Nanobody designs against the Spirochaetota nucleoid-associated protein DHW82_08105

Target sequence: MNSQGGMFDFGNIMKQVKGFKDSIDTMKKSMEDKTVEGSSGGGMVKAVITGAQKVKKIILSDEILAENDKEMLEAMITAAVNDGLSRADEMVKTEMGSLASSMGLPLNGLL

Starting nanobody: EVQLVESGGGVVQPGGSLRLSCVASRIDYTLKVIAWYRQTPGNQRDWLATIDTRGNIAYADSVKGRFTVSRDNAKNTVYLQMNSLRPEDTALYYCRDLLTKYWGQGTLVTVSS

The site on the target combined a helical face (E67, E71, M72, A75, M76, A79, D83, R87), strand residues S39, S40 and M44, and loop residues G41, G42 and D69. Residues are numbered sequentially along each chain, without an antibody numbering scheme. All structures and outcomes here were computed, and no binding was measured. Each design was built on and compared with the reference, the best design up to that point, initially the starting nanobody. Replacements always refer to the binder.

The first design was R54G+A58H+L99I. In CDR2, R54 had hydrogen-bonded to target S39 and formed a salt bridge with D83, close to the like-charged R87, while A58 lay against target A75 and M76. L99 in CDR3 had touched target M44. The calculation disfavored the combination. G54 made no lasting contact, I99 kept M44, and H58 kept M76 but lost A75. Binder T50 also left M76, so histidine may have fitted poorly against the helix, although no replacement was isolated.

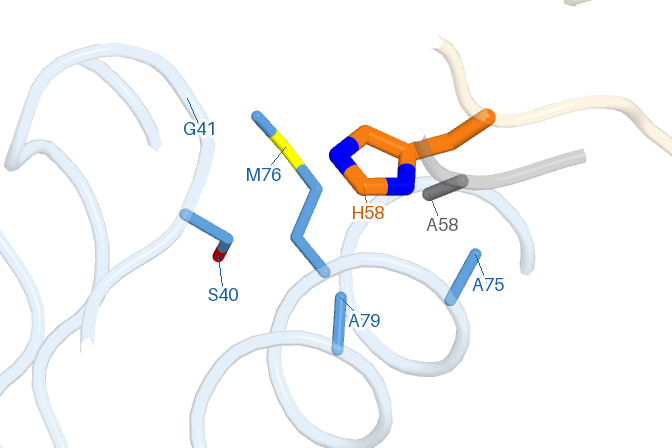
A58H near target A75, M76 and A79, with the old side chain gray, the new one orange and target residues blue. Dashes in these pictures mark polar contacts in a single prediction; the description keeps to bonds found in a majority of the models.

R54H+N56D+L98T changed R54 again, along with N56, which had grazed target S39, S40, A79 and D83, and L98, which had rested on target M44 and M72. The predicted effect was strongly negative, and the binder could not be placed reliably. An aspartate near the acidic D83 and a smaller, more polar residue beside the methionines were both plausible causes.

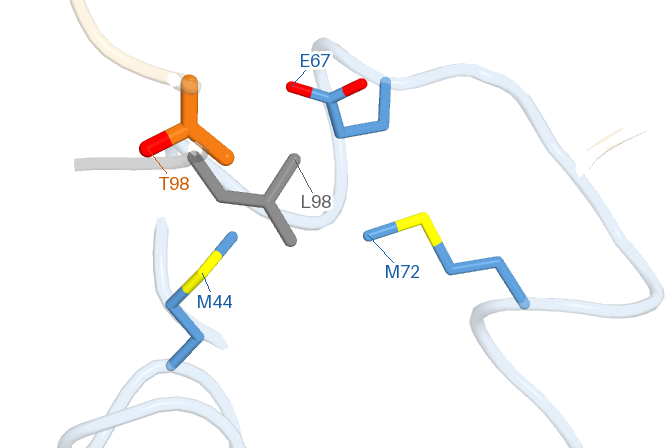
L98T with target M44, E67 and M72.

R54Y alone exchanged the arginine that reached target S39 and D83 for an aromatic residue. The prediction was essentially unchanged, and the reference stayed. Y54 held no persistent contact, suggesting that the arginine's bonds had been worth little overall, perhaps because target R87 repelled it.

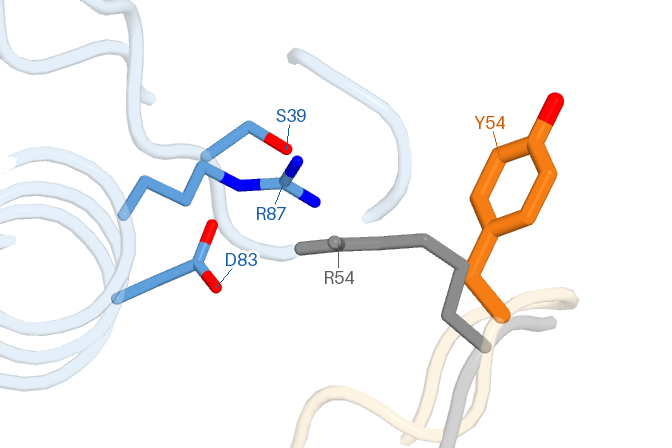
R54Y with target S39, D83 and R87.

In V33A+T50G+A58N, the replaced residues had touched target G41 (V33, in CDR1), M76 (T50), and A75 and M76 (A58). This design was disfavored by the calculation. A33 only brushed target G42, G50 lost its contact, and N58 retained just M76. Binder D52 and L98 also lost packing on G41 and M72, respectively. New contacts formed elsewhere but apparently did not compensate for the missing nonpolar surface.

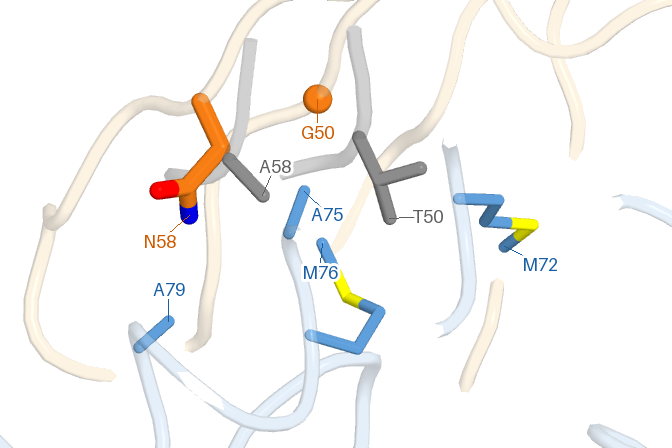
A58N and T50G with target M72, A75, M76 and A79.

R54S+A58L+L98T altered the binder's contacts with target S39 and D83, with A75 and M76, and with M44 and M72, in that order. Its predicted effect was negative. L58 extended its packing to target A79, but S54 made no stable contact and T98 lost M72. Since position 54 had tolerated losing its bonds, the shorter residue at 98 or the bulkier one at 58 was the likelier cause.

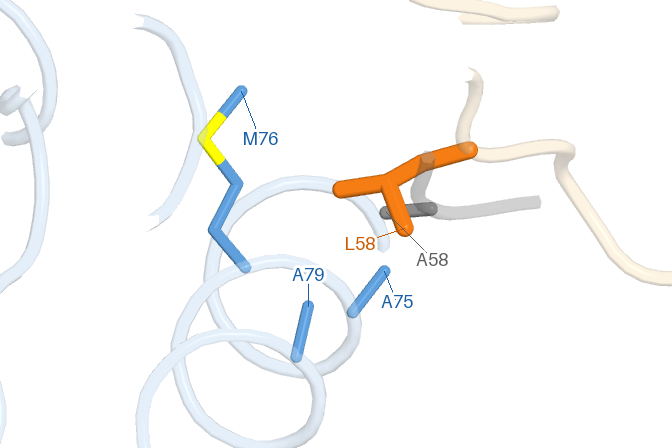
A58L with target A75, M76 and A79.

Y29F+L99G+K101G combined a replacement at Y29, which had no regular target partner, with removal of L99 from target M44 and of K101 from a salt bridge with target E67. The calculation showed no clear preference, and the replacements were not kept. None of the new residues engaged the target consistently, and binder L98 lost M72. The side chains at 99 and 101 thus appeared dispensable, and that L98 contact was not decisive by itself.

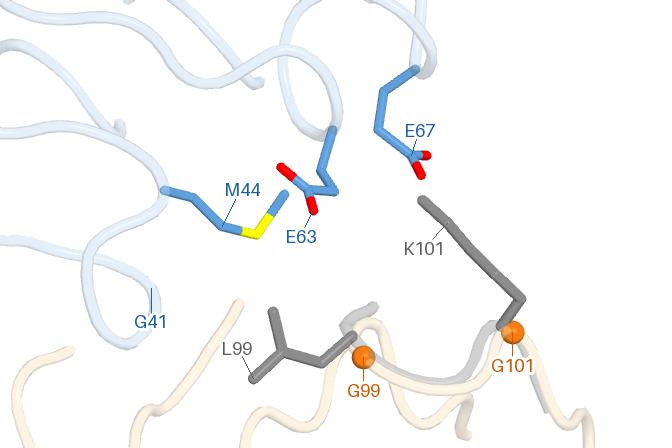
L99G and K101G with target G41, M44, E63 and E67.

R54K kept a positive charge where arginine had bonded to target S39 and D83. The predicted effect was neutral, leaving the reference in place. Lysine maintained neither interaction and fared like tyrosine, again implying a small net contribution from R54.

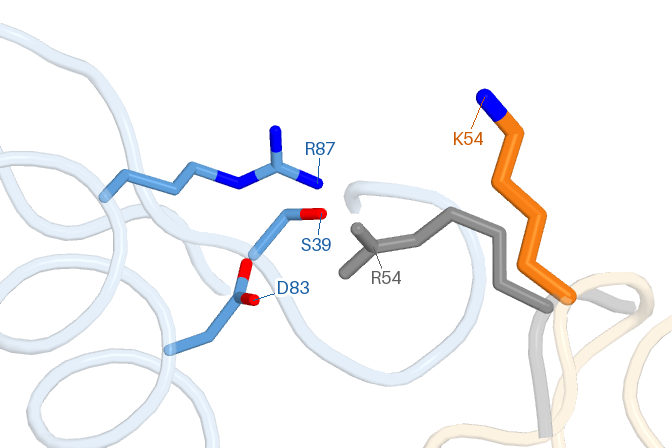
R54K with target S39, D83 and R87.

N56Y put a large ring where asparagine had only skimmed target S39, S40, A79 and D83. The calculation disfavored it. Y56 nevertheless packed against S40, A79 and D83 and hydrogen-bonded to the A79 backbone. These gains did not explain the result, though crowding between the target's strand and helix was a possibility.

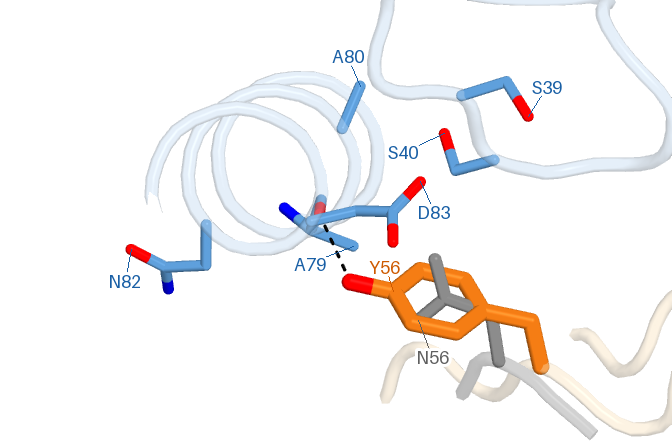
N56Y with target S39, S40, A79 and D83.

D52V+R54T+L99W replaced D52, which had lain against target G41 and hydrogen-bonded to its backbone, together with R54 (at target S39 and D83) and L99 (at target M44). It was strongly disfavored by the calculation, which found no dependable binding arrangement. Valine's side chain cannot accept a hydrogen bond, making position 52 a suspect, but the bulky W99 could also have contributed.

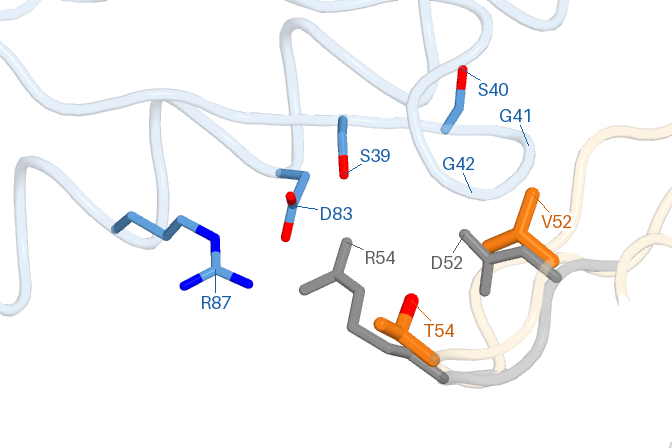
D52V and R54T laid onto the earlier design's pose, with target S39, G41, G42 and D83.

Y59R changed a CDR2 residue in only glancing contact with target A75. The predicted effect was negligible, and Y59 was retained. R59 remained just as peripheral. Binder D61 no longer sat close to the like-charged target E71, but this brought no evident benefit.

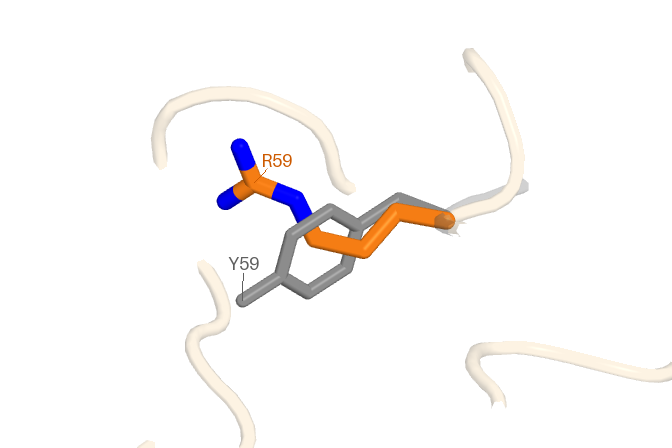
Y59R, with no target residue near enough to be drawn.

T50L+N56L+R96W placed hydrophobic side chains at T50 (on target M76), N56 (lightly touching target S39, S40, A79 and D83) and R96 (salt-bridged to target E67). The calculation rated it about level with the reference, which stayed. L50 covered M72 and M76, L56 met A79 and D83, and W96 lay against E67. The added packing may have been offset by loss of the salt bridge and of binder A58's contact with M76.

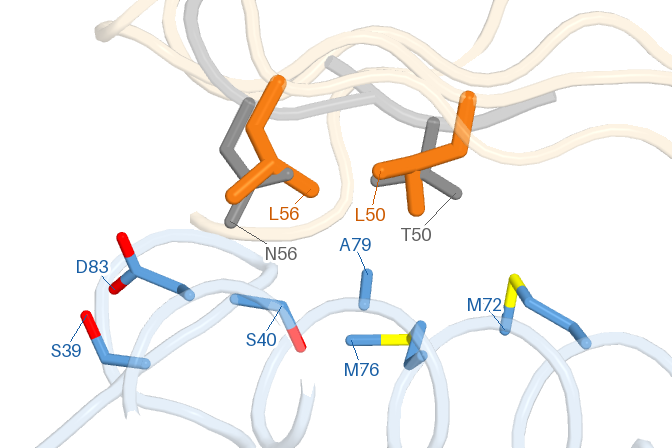
N56L and T50L with target S40, M72, M76, A79 and D83.

In V33T+I57T+L99G, V33 had rested on target G41, I57 had scarcely reached target A79, and L99 had packed on target M44. The calculation favored this design, and it became the reference. T33 kept the packing on G41 and added a hydrogen bond to its backbone, while T57 and G99 touched the target only lightly. Threonine is shaped much like valine but carries a hydroxyl, which suits the exposed backbone of a glycine loop. That was a plausible source of the gain, although the replacements were not separated.

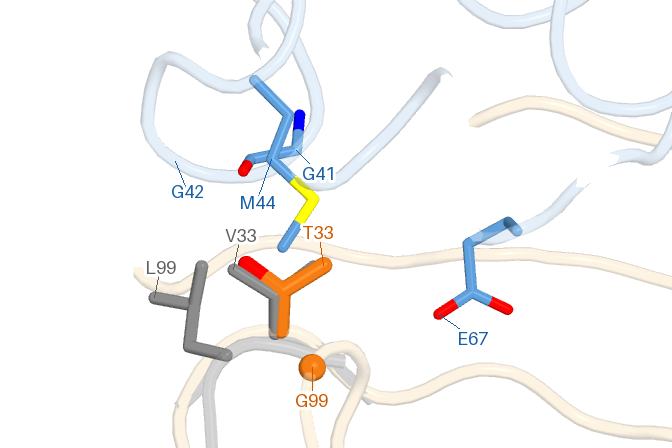
V33T and L99G with target G41, G42, M44 and E67.

T33L+T50Y+R54N replaced the threonine newly bonded to target G41, the threonine on target M76, and the arginine at target S39 and D83. The predicted effect was negative. L33 touched G41 and M44 without the hydrogen bond, Y50 stayed on M76, and N54 had no lasting partner. Binder D52 also lost its bonds to the G41 and G42 backbone, suggesting that the larger side chains had pushed the binder away from the loop.

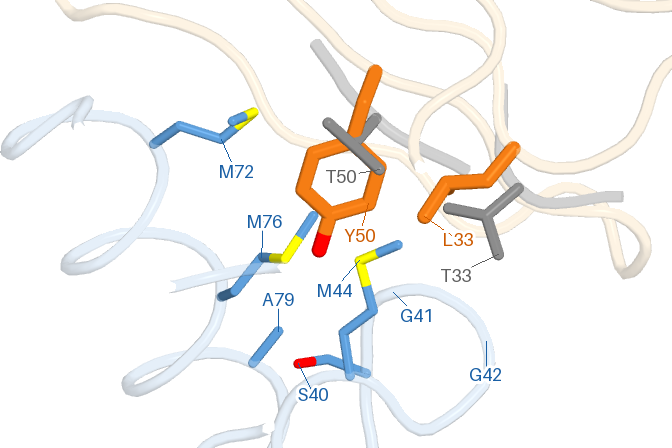
T33L and T50Y with target G41, G42, M44 and M76.

N56T replaced an asparagine that, in the current reference, hydrogen-bonded to the backbone of target S39. It was favored by the calculation and carried forward as the new reference. T56 packed on target S40, and the backbone of binder G99 gained a hydrogen bond to target E67, while R54 lost its bond to the S39 side chain. A compact residue probably fitted beside the strand better than asparagine or the earlier tyrosine had.

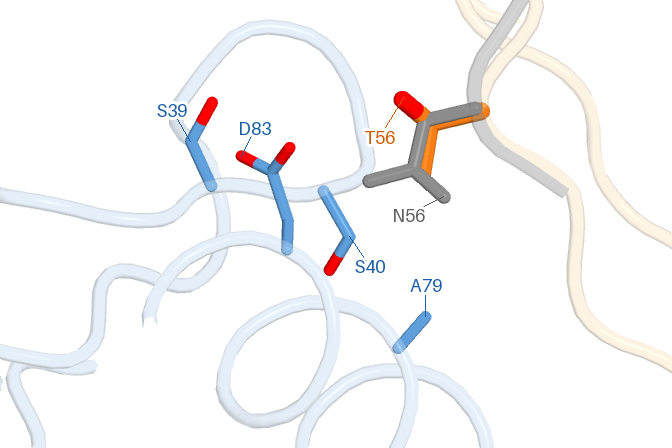
N56T with target S39, S40, A79 and D83.

T53G removed a CDR2 side chain that had no consistent target contact. The prediction hardly moved, and T53 was kept. G53 did not engage the target either, as expected for a position outside the interface.

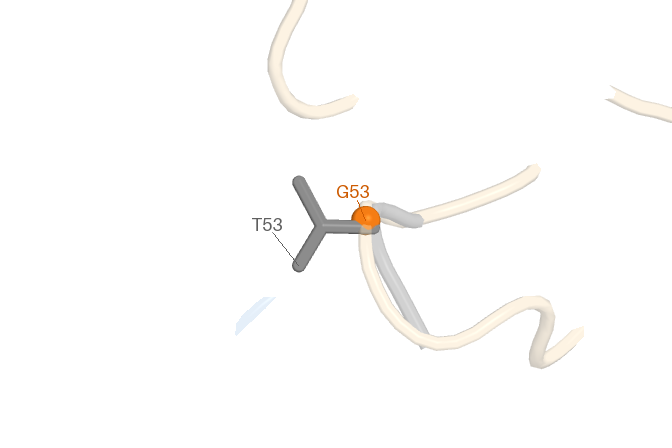
T53G, with no target residue close enough to show.

D52H replaced the aspartate that nestled against target G41 and G42 and hydrogen-bonded to the backbone of both. The predicted effect was strongly negative, with no trustworthy placement of the binder. As the only replacement, it showed how much the model depended on this position. A small carboxylate can accept bonds from neighboring backbone NH groups, an arrangement the larger histidine ring probably could not reproduce.

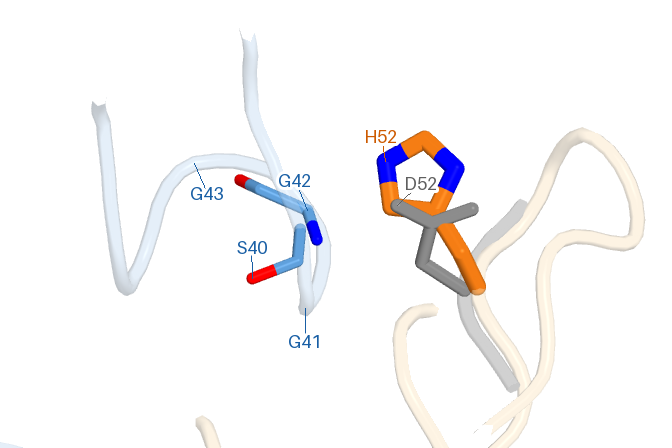
D52H with target S40, G41, G42 and G43.

The best design overall was V33T+N56T+I57T+L99G. The calculation favored it over the starting nanobody, with moderate confidence in the predicted interface.

Final nanobody: EVQLVESGGGVVQPGGSLRLSCVASRIDYTLKTIAWYRQTPGNQRDWLATIDTRGTTAYADSVKGRFTVSRDNAKNTVYLQMNSLRPEDTALYYCRDLGTKYWGQGTLVTVSS

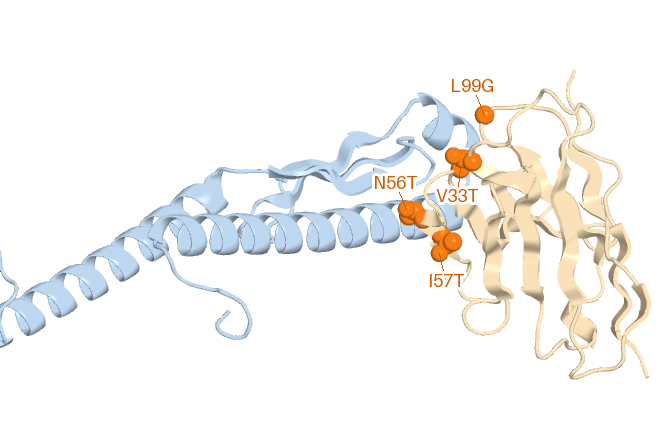
The final complex, with the target pale blue, the binder pale orange and side chains that differ from the start as orange spheres.

The predictions favored small hydrogen-bonding side chains against the target's G41–G42 loop, above all binder D52, with T33 as its likely support. Beside target S40 they favored a compact threonine at 56. The target's M44, M72, A75 and M76 were covered by binder Y37, W47, T50, A58 and L98, and designs keeping a small residue at 58 and leucine at 98 generally fared better, though this evidence came only from combinations. Target E67 paired with binder R96 and the G99 backbone. Positions 53, 54 and 59 tolerated single replacements, and the side chains at 99 and 101 appeared unnecessary. The predictions argued against replacing D52, putting tyrosine at 56, or assuming that extra bulk and extra contacts would strengthen binding.